Interviewer: The target is a putative HxlR family transcriptional regulator from Actinomycetes: MDTGQGGSKGSVTIKGSVTIDDLLAGSDTVRAALETIGGVWPMTVLIALDTEPRRYGELRRAVVGINDRMLSQTLRRFVRDGLVARGVMPSRRSCVQYVLTDLGVEVRAAVAEFASVVIGLAPRVAAARKEFDRRSDEESS

The starting design is a 65-residue minibinder: MKTIEEILRRASEKNRRIVEILEEKAREKGYSEKRAVMRIMEYAYQNGNEELIEILKRLGLRYLR

Predicted structure:
Amino acid sequence: MDTGQGGSKGSVTIKGSVTIDDLLAGSDTVRAALETIGGVWPMTVLIALDTEPRRYGELRRAVVGINDRMLSQTLRRFVRDGLVARGVMPSRRSCVQYVLTDLGVEVRAAVAEFASVVIGLAPRVAAARKEFDRRSDEESS
Amino acid sequence: MKTIEEILRRASEKNRRIVEILEEKAREKGYSEKRAVMRIMEYAYQNGNEELIEILKRLGLRYLR
């Protein structure tokens, strides 16, 4: 007995992909979250944040290839959306530290799992791209 | 780390209990004391806890927006 999600009071029966349907239907809330999280730099920075407070310079060095504009912009978005907290902590070198909030930890866990899958599939994607490019070059001549 | 001890020493009985709860939850999750301090800062500012905010400021701890 499955009814998808037949409701009792004016509800519409919805397929088992309700969350995906929200994205496809253009939910502003879901799209905004994906815009903050989605992308090579946001995902990489989330992974690099781990569970310990990090200074800006530590993150800059951990995320190879990121520039200051992208790192600072990414961190601002994470703070704005509640994924990262920042503060000044006393130490020999008092400086701004960044740390995942509880929400940020949840998001990081999902991102890390996705990255793990992508890492395993990347060679197949690269091979497909190489083959496509080879055929395109032959057709151009 | 002695930072949480400094907070506890300055806090009223009510806020001392709050800080102890936050520290214990951080410990249960395996978080460092530094991470626990960040959580205490976050709590104080998000809840407008003026006493804790003042204590944190005196210790050189500031939550940044």
């Amino acid at each position: 007995m499955d009814t998808g999600q037949g409701g009792s009071k004016g509800s519409v029966t919805i397929k088992g992909s309700v969350t995906i349907d929200d994205l496809l239907a253009g939910s502003d809330t879901v799209r905004a979250a994906l815009e903050t999280i989605g992308g090579v730099w946001p995902m990489t920075v989330l992974i690099a944040l781990d569970t310990e407070p990090r200074r800006y310079g530590e993150l800059r060095r951990a995320v190879v290839g990121i520039n200051d504009r992208m790192l600072s912009q990414t961190l601002r978005r994470f703070v704005r959306d509640g994924l990262v907290a920042r503060g000044v902590m006393p130490s020999r070198r008092s400086c701004v530290q960044y740390v995942l909030t509880d929400l940020g930890v949840e998001v990081r866990a999902a991102v890390a799992e996705f990255a793990s899958v992508v890492i395993g599939l990347a060679p197949r994607v690269a091979a497909a791209r190489k083959e496509f490019d080879r055929r395109s070059d032959e057709e151009s001549s | 780390m002695k930072t949480i001890e400094e907070i506890l020493r300055r806090a009223s009985e009510k806020n001392r209990r709050i800080v102890e709860i936050l520290e214990e939850k951080a410990r249960e999750k395996g978080y460092s004391e530094k991470r626990a301090v960040m959580r205490i800062m976050e709590y104080a500012y998000q809840n407008g806890n003026e006493e804790l905010i003042e204590i944190l400021k005196r210790l050189g701890l500031r939550y940044l927006r």

Where do they meet?

Designer: The binder's third helix and tail lie against the target's strands around Arg86, Val88, Met89 and Val99, and its loop from Thr51 to Pro53. All structures and binding outcomes here come from computation, not measurement.

Interviewer: Binder Arg35 hydrogen-bonds to the backbone of target Thr51 and Leu100, and rests on Thr51, Pro53 and Val99. Does Arg35Asn bind more tightly or more loosely?

Designer: More tightly, by prediction, so it becomes the best design so far, on which the next mutant builds. Asn35 keeps only the Thr51 contacts. A short polar side chain may make that hydrogen bond with less flexibility to lose.

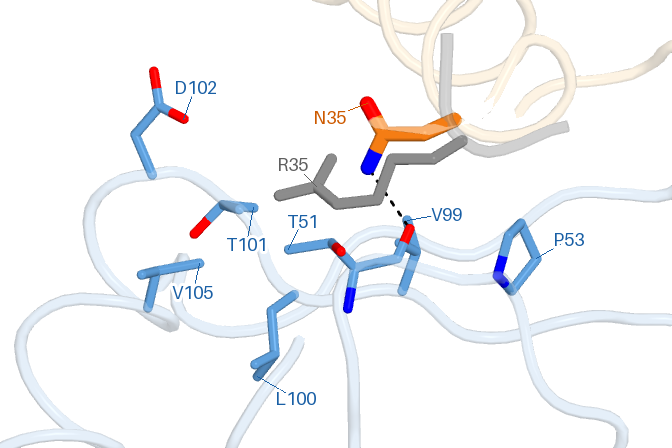
Arg35Asn near target Thr51, Pro53 and Leu100, with the old side chain gray, the new one orange and target residues blue. Here and below, any dashes link polar atoms that lie close in one sampled model; only those that persist from model to model count as bonds in the text.

Interviewer: Arg39 forms a salt bridge with target Asp102, while Arg62 lies against target Val88, pairing backbone to backbone. Is Arg39Ala/Arg62Glu a stronger or weaker binder?

Designer: A weaker one, computationally, with no reliable placement on the target. Alanine cannot make the salt bridge, but the charge reversal at 62 could also be responsible.

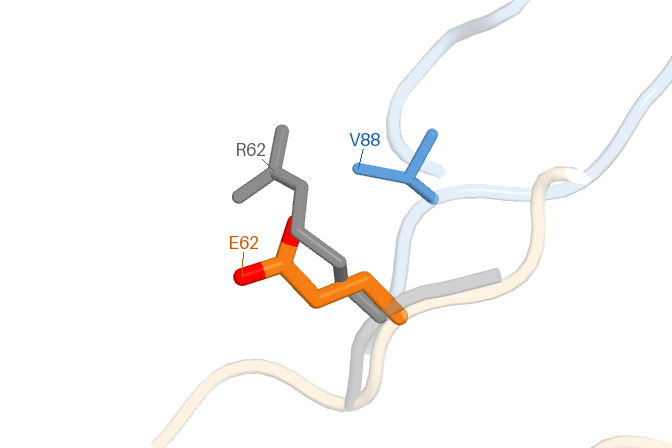
Arg62Glu beside target Val88.

Interviewer: Tyr31 rests on target Thr51. Would Tyr31Asn/Arg62Ala, which also changes that Val88 partner, tighten or loosen the grip?

Designer: Loosen it greatly, the model says, leaving the binding mode uncertain. Both mutations shorten side chains that cover target surface, so either could matter.

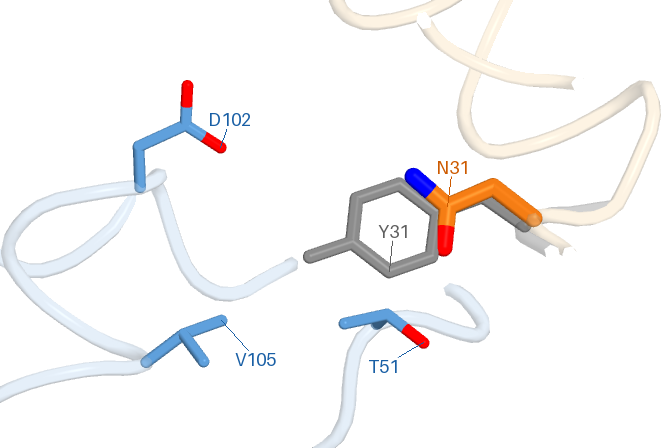
Tyr31Asn, overlaid on the earlier design's pose, with target Thr51, Asp102 and Val105.

Interviewer: Lys34 lies against target Pro53 and Met89, and Met41 grazes target Val88 and Met89. How does Lys34Tyr/Met41Thr bind?

Designer: Far more loosely in the prediction, with no dependable pose. A rigid ring may not fit at 34, or threonine may unsettle the helix.

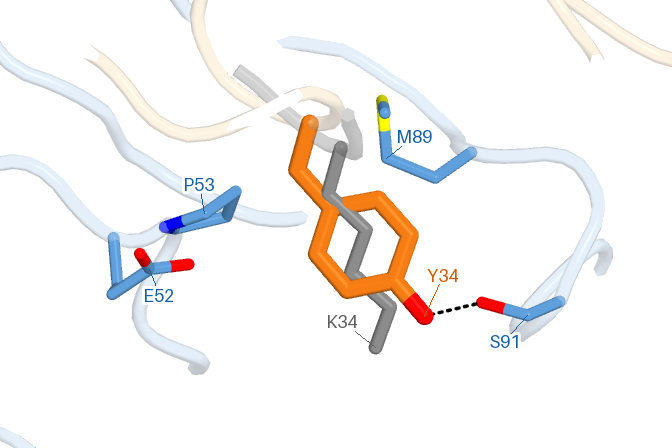
Lys34Tyr near target Glu52, Pro53 and Met89.

Interviewer: Arg39Tyr/Leu64Asp changes the partner of target Asp102, along with Leu64, which pairs with target Arg86's backbone and contacts Arg86, Gly87, Val88 and Val96. Stronger or weaker?

Designer: Much weaker, as modelled, and not placed with confidence. It removes the salt bridge and puts a charge where leucine met nonpolar surface; both are plausible costs.

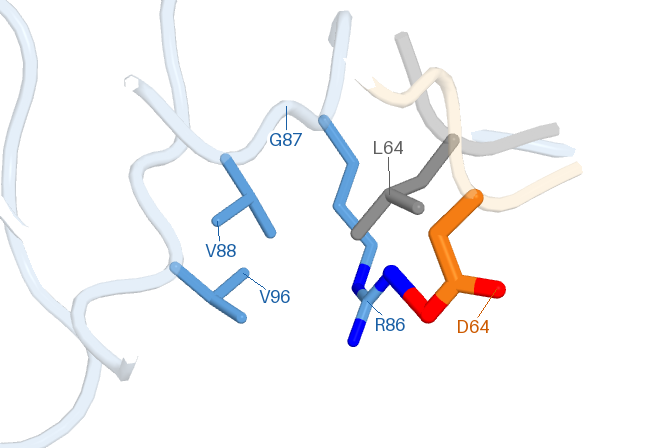
Leu64Asp with target Arg86, Gly87, Val88 and Val96.

Interviewer: Lys25 has no lasting target contact, and Lys34 still meets target Pro53 and Met89. What does Lys25Gln/Lys34Ser do to the grip?

Designer: It is predicted to tighten it, and both mutations carry forward. Ser34 touches only Pro53, Gln25 stays clear, and binder Lys29 loses its salt bridge to target Asp102. Serine may fit comfortably beside the target's loop, though its effect isn't isolated.

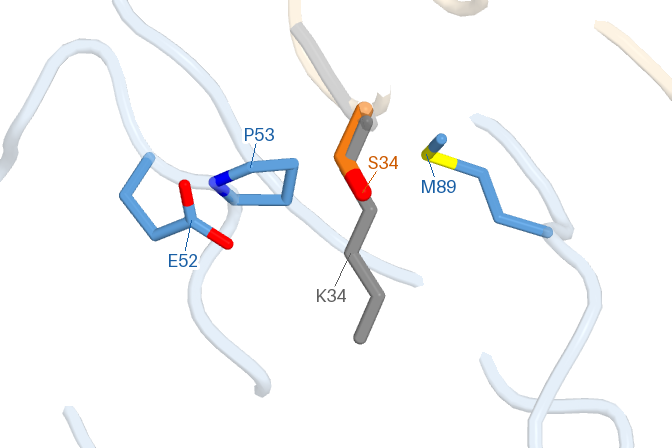
Lys34Ser beside target Glu52, Pro53 and Met89.

Interviewer: Met41 now contacts target Gly87 and Met89, Leu61 contacts target Met89 and Pro90, and Arg65's backbone hydrogen-bonds to target Arg86. Does Met41Arg/Leu61Ile/Arg65Lys bind more tightly or more loosely?

Designer: Far more loosely, the model suggests, without settling on a pose. Charge at 41 or altered branching at 61 could disturb the packing around Met89.

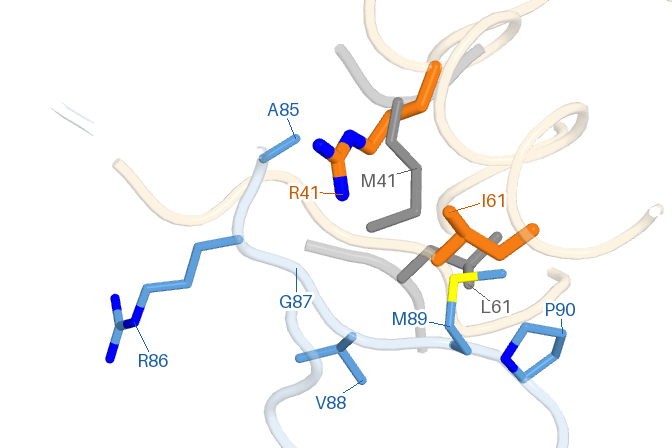
Met41Arg and Leu61Ile along the target stretch from Ala85 to Pro90.

Interviewer: Tyr63 only brushes target Ala85, Arg86 and Gly87. Is Tyr63Arg stronger or weaker?

Designer: Weaker, by prediction. Arg63 brushes Arg86 and Gly87. Binder Leu64 gains contact with Val88, but Met38 loses Gly87, and Met41 loses Gly87 and Met89. Positive charge near target Arg86 may shift the fit.

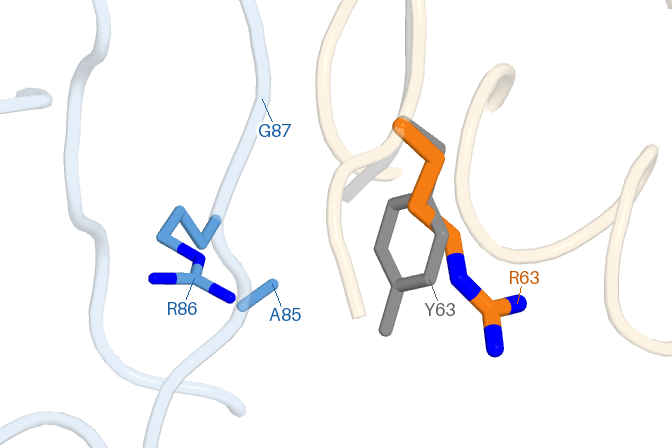
Tyr63Arg near target Ala85, Arg86 and Gly87.

Interviewer: Ser34 sits against target Pro53. Would Ser34Val tighten or loosen the grip?

Designer: The model has it loosening sharply, with no trustworthy pose. Since lysine was accommodated here, size alone is an unlikely explanation. Valine branches next to the backbone, which may crowd the target's loop.

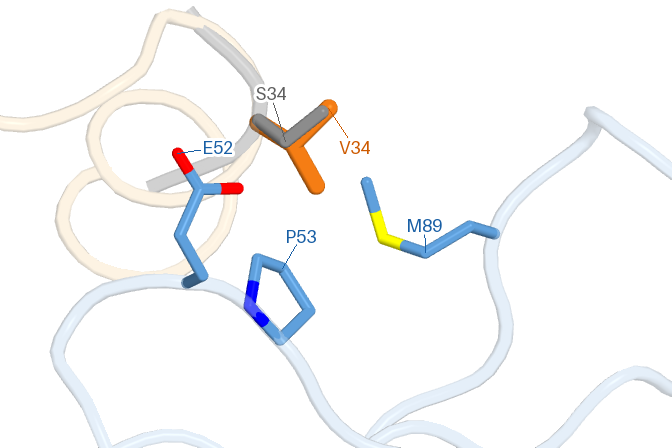
Ser34Val beside target Glu52, Pro53 and Met89.

Interviewer: Met38 contacts target Ala85, Arg86, Gly87, Met89 and Val99, while binder Glu13 and Glu50 make no stable contact. How does Glu13Pro/Met38Phe/Glu50Arg bind?

Designer: More tightly, as computed, and all three stay. Phe38 keeps those contacts and adds target Pro53 and Gln97, while binder Met41 loses Gly87 and Met89. The ring plausibly fills this largely nonpolar patch better. Pro13 and Arg50 remain off the interface but could contribute through the fold.

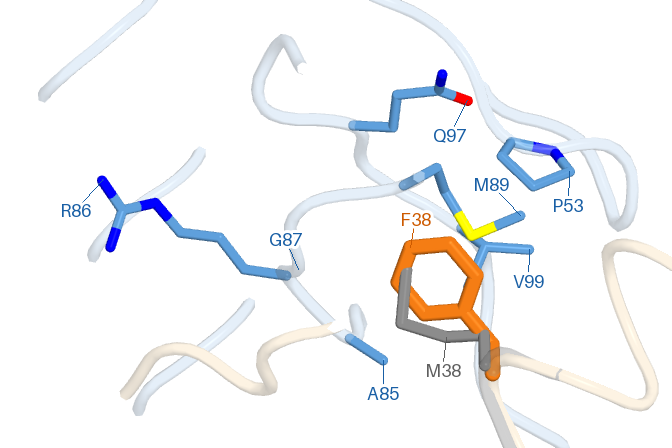
Met38Phe among target Pro53, Gly87, Met89, Gln97 and Val99.

Interviewer: Ile21 has no persistent target contact, and Arg65 has its backbone bond to target Arg86. Is Ile21Glu/Arg65Pro stronger or weaker?

Designer: Stronger in the prediction, making it the best design so far. Glu21 stays clear, and Pro65 just grazes target Val79 and Arg86. The contacts don't explain the gain.

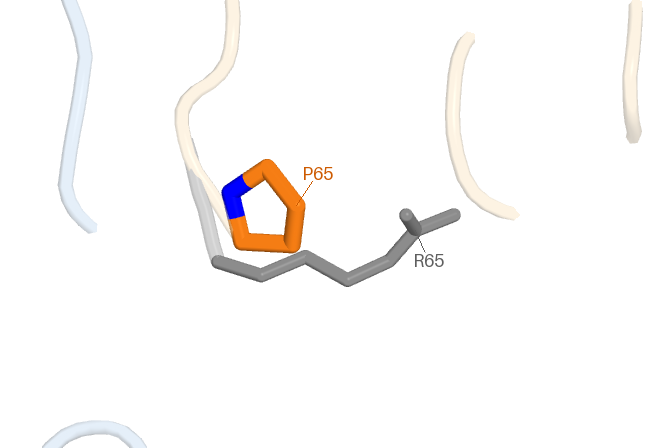
Arg65Pro, with no target residue close enough to draw.

Interviewer: Ser34 meets target Pro53, Leu61 meets Met89 and Pro90, and Pro65 skims Val79 and Arg86. What does Ser34Arg/Leu61Phe/Pro65Gln do to the grip?

Designer: It is expected to loosen it greatly. Yet Arg34 adds a salt bridge to target Glu52, a hydrogen bond to Gln97 and contact with Met89, while Phe61 and Gln65 keep the same neighbors. Elsewhere, binder Lys29, Arg39 and Tyr63 gain contacts, but Val37 loses Met89 and Leu64 loses Val88. Perhaps the added bulk displaces nonpolar packing that matters more.

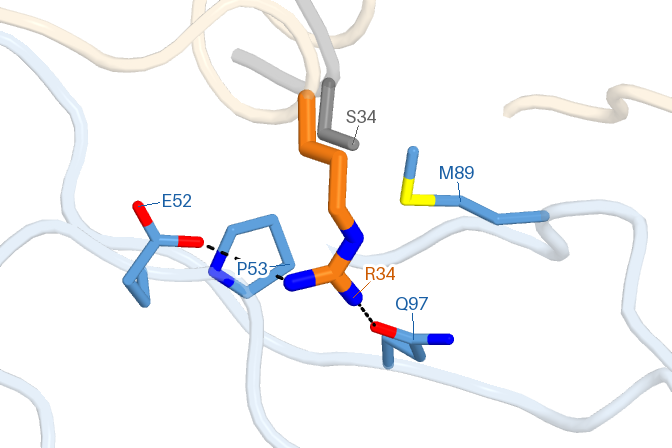
Ser34Arg with target Glu52, Pro53, Met89 and Gln97.

Interviewer: Binder Thr3 and Leu56 lack steady target contacts, and Leu59 grazes target Pro90. Does Thr3Ile/Leu56Gln/Leu59Met bind more tightly or more loosely?

Designer: More loosely, according to the model. Ile3 reaches Pro90, Met59 still grazes it and Gln56 stays clear, but binder Leu64 loses Val88. A polar residue at 56 might weaken the binder's own packing.

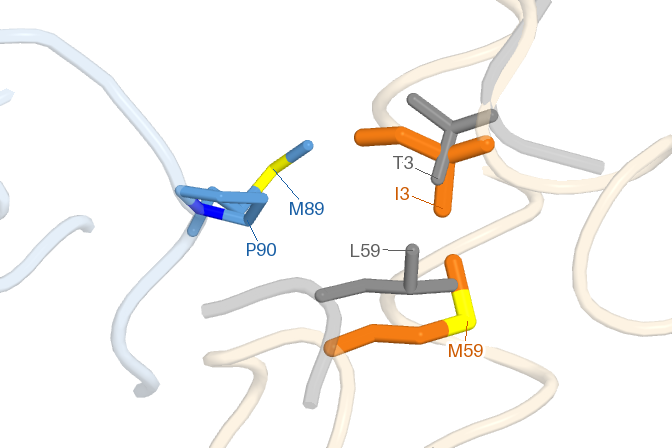
Thr3Ile and Leu59Met near target Met89 and Pro90.

Interviewer: Phe38 spans the target from Pro53 to Met89 and Val99, and Leu64 covers Arg86, Gly87, Val88 and Val96. Is Phe38Ser/Leu64Ala stronger or weaker?

Designer: Far weaker, computationally, with no convincing pose. Shrinking both probably strips away much of the hydrophobic contact, though their shares can't be separated.

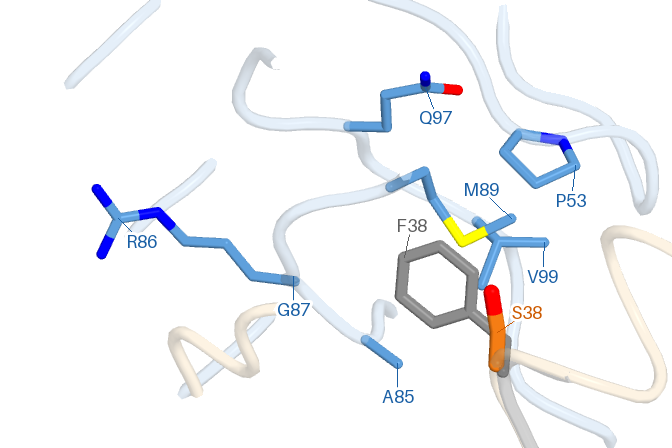
Phe38Ser, overlaid on the earlier design's pose, with target Pro53, Met89 and Val99.

Interviewer: Val37 rests on target Met89, binder Arg58 has no regular contact, and Leu59 skims target Pro90. Would Val37Ile/Arg58Ser/Leu59Met tighten or loosen the grip?

Designer: Neither, in the prediction, so it isn't kept. The contacts are unchanged, and isoleucine seems to serve Met89 much as valine does.

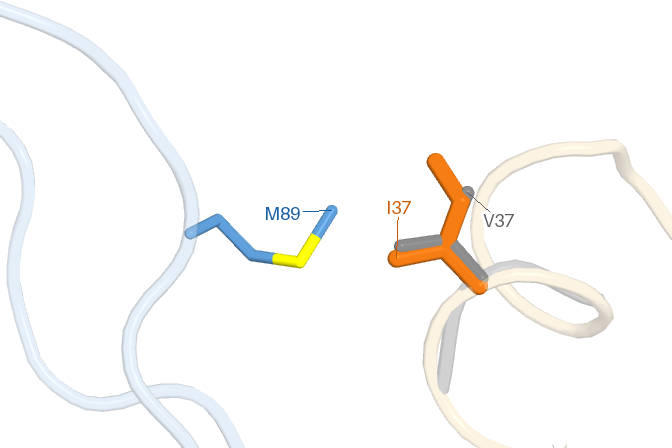
Val37Ile beside target Met89.

Interviewer: Leu8 makes no steady target contact. How does Leu8Ile/Leu59Met bind, with that same change near target Pro90?

Designer: About as well, as modelled, and the best design so far stands. Ile8 stays clear and Met59 grazes Pro90. Methionine looks tolerated here, suggesting that the earlier loss involved Thr3Ile or Leu56Gln.

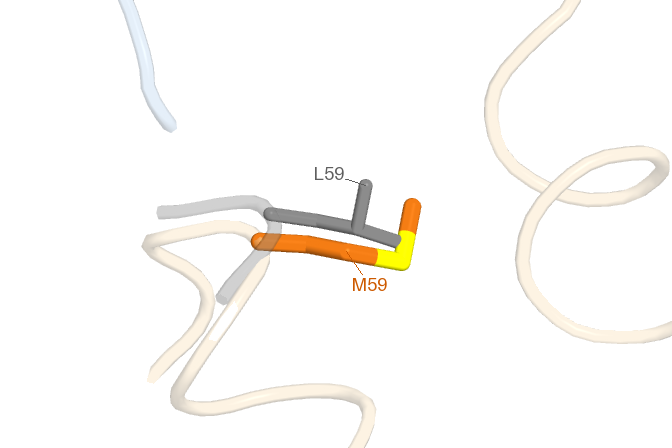
Leu59Met, with no target residue close enough to draw.

Interviewer: Which design is best overall?

Designer: The one carrying Glu13Pro/Ile21Glu/Lys25Gln/Lys34Ser/Arg35Asn/Met38Phe/Glu50Arg/Arg65Pro, with a confidently modelled interface and far better predicted binding than the start: MKTIEEILRRASPKNRRIVEELEEQAREKGYSESNAVFRIMEYAYQNGNRELIEILKRLGLRYLP

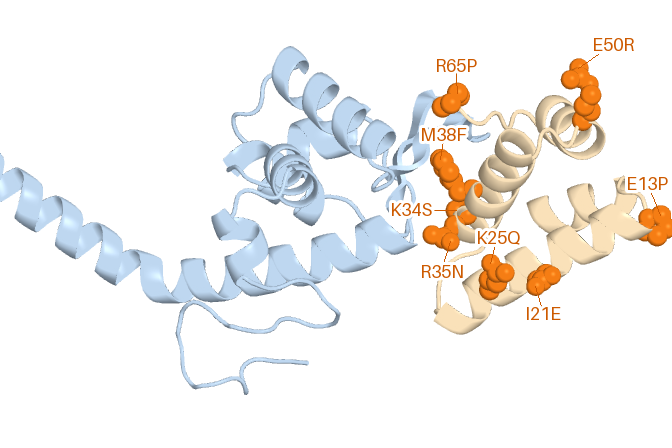
The final complex, with the target pale blue, the binder pale orange and side chains that differ from the start as orange spheres.

Interviewer: What does this target want from a binder?

Designer: The predictions favor a hydrophobic center: phenylalanine at binder position 38 between target Pro53, Met89 and Val99, valine or isoleucine at 37 against Met89, and leucine at 61 against Met89 and Pro90. In the tail, Arg62 and Leu64 pair with the backbone of target Val88 and Arg86 while their side chains cover the strand.

Along the target's loop, they favor short polar residues, with binder Ser32 bonding to Glu52, Ser34 against Pro53 and Asn35 bonding to Thr51's backbone. Binder Tyr31 covers Thr51, and Arg39 supplies a positive charge for target Asp102.

The clearest things to avoid are valine at 34 and arginine at 63, each predicted to weaken binding on its own. Mutants with several changes also caution against bulk at 34, replacing Arg39, Met41 or Arg62, and shrinking Phe38 or Leu64. Extra salt bridges alone don't ensure better predicted binding.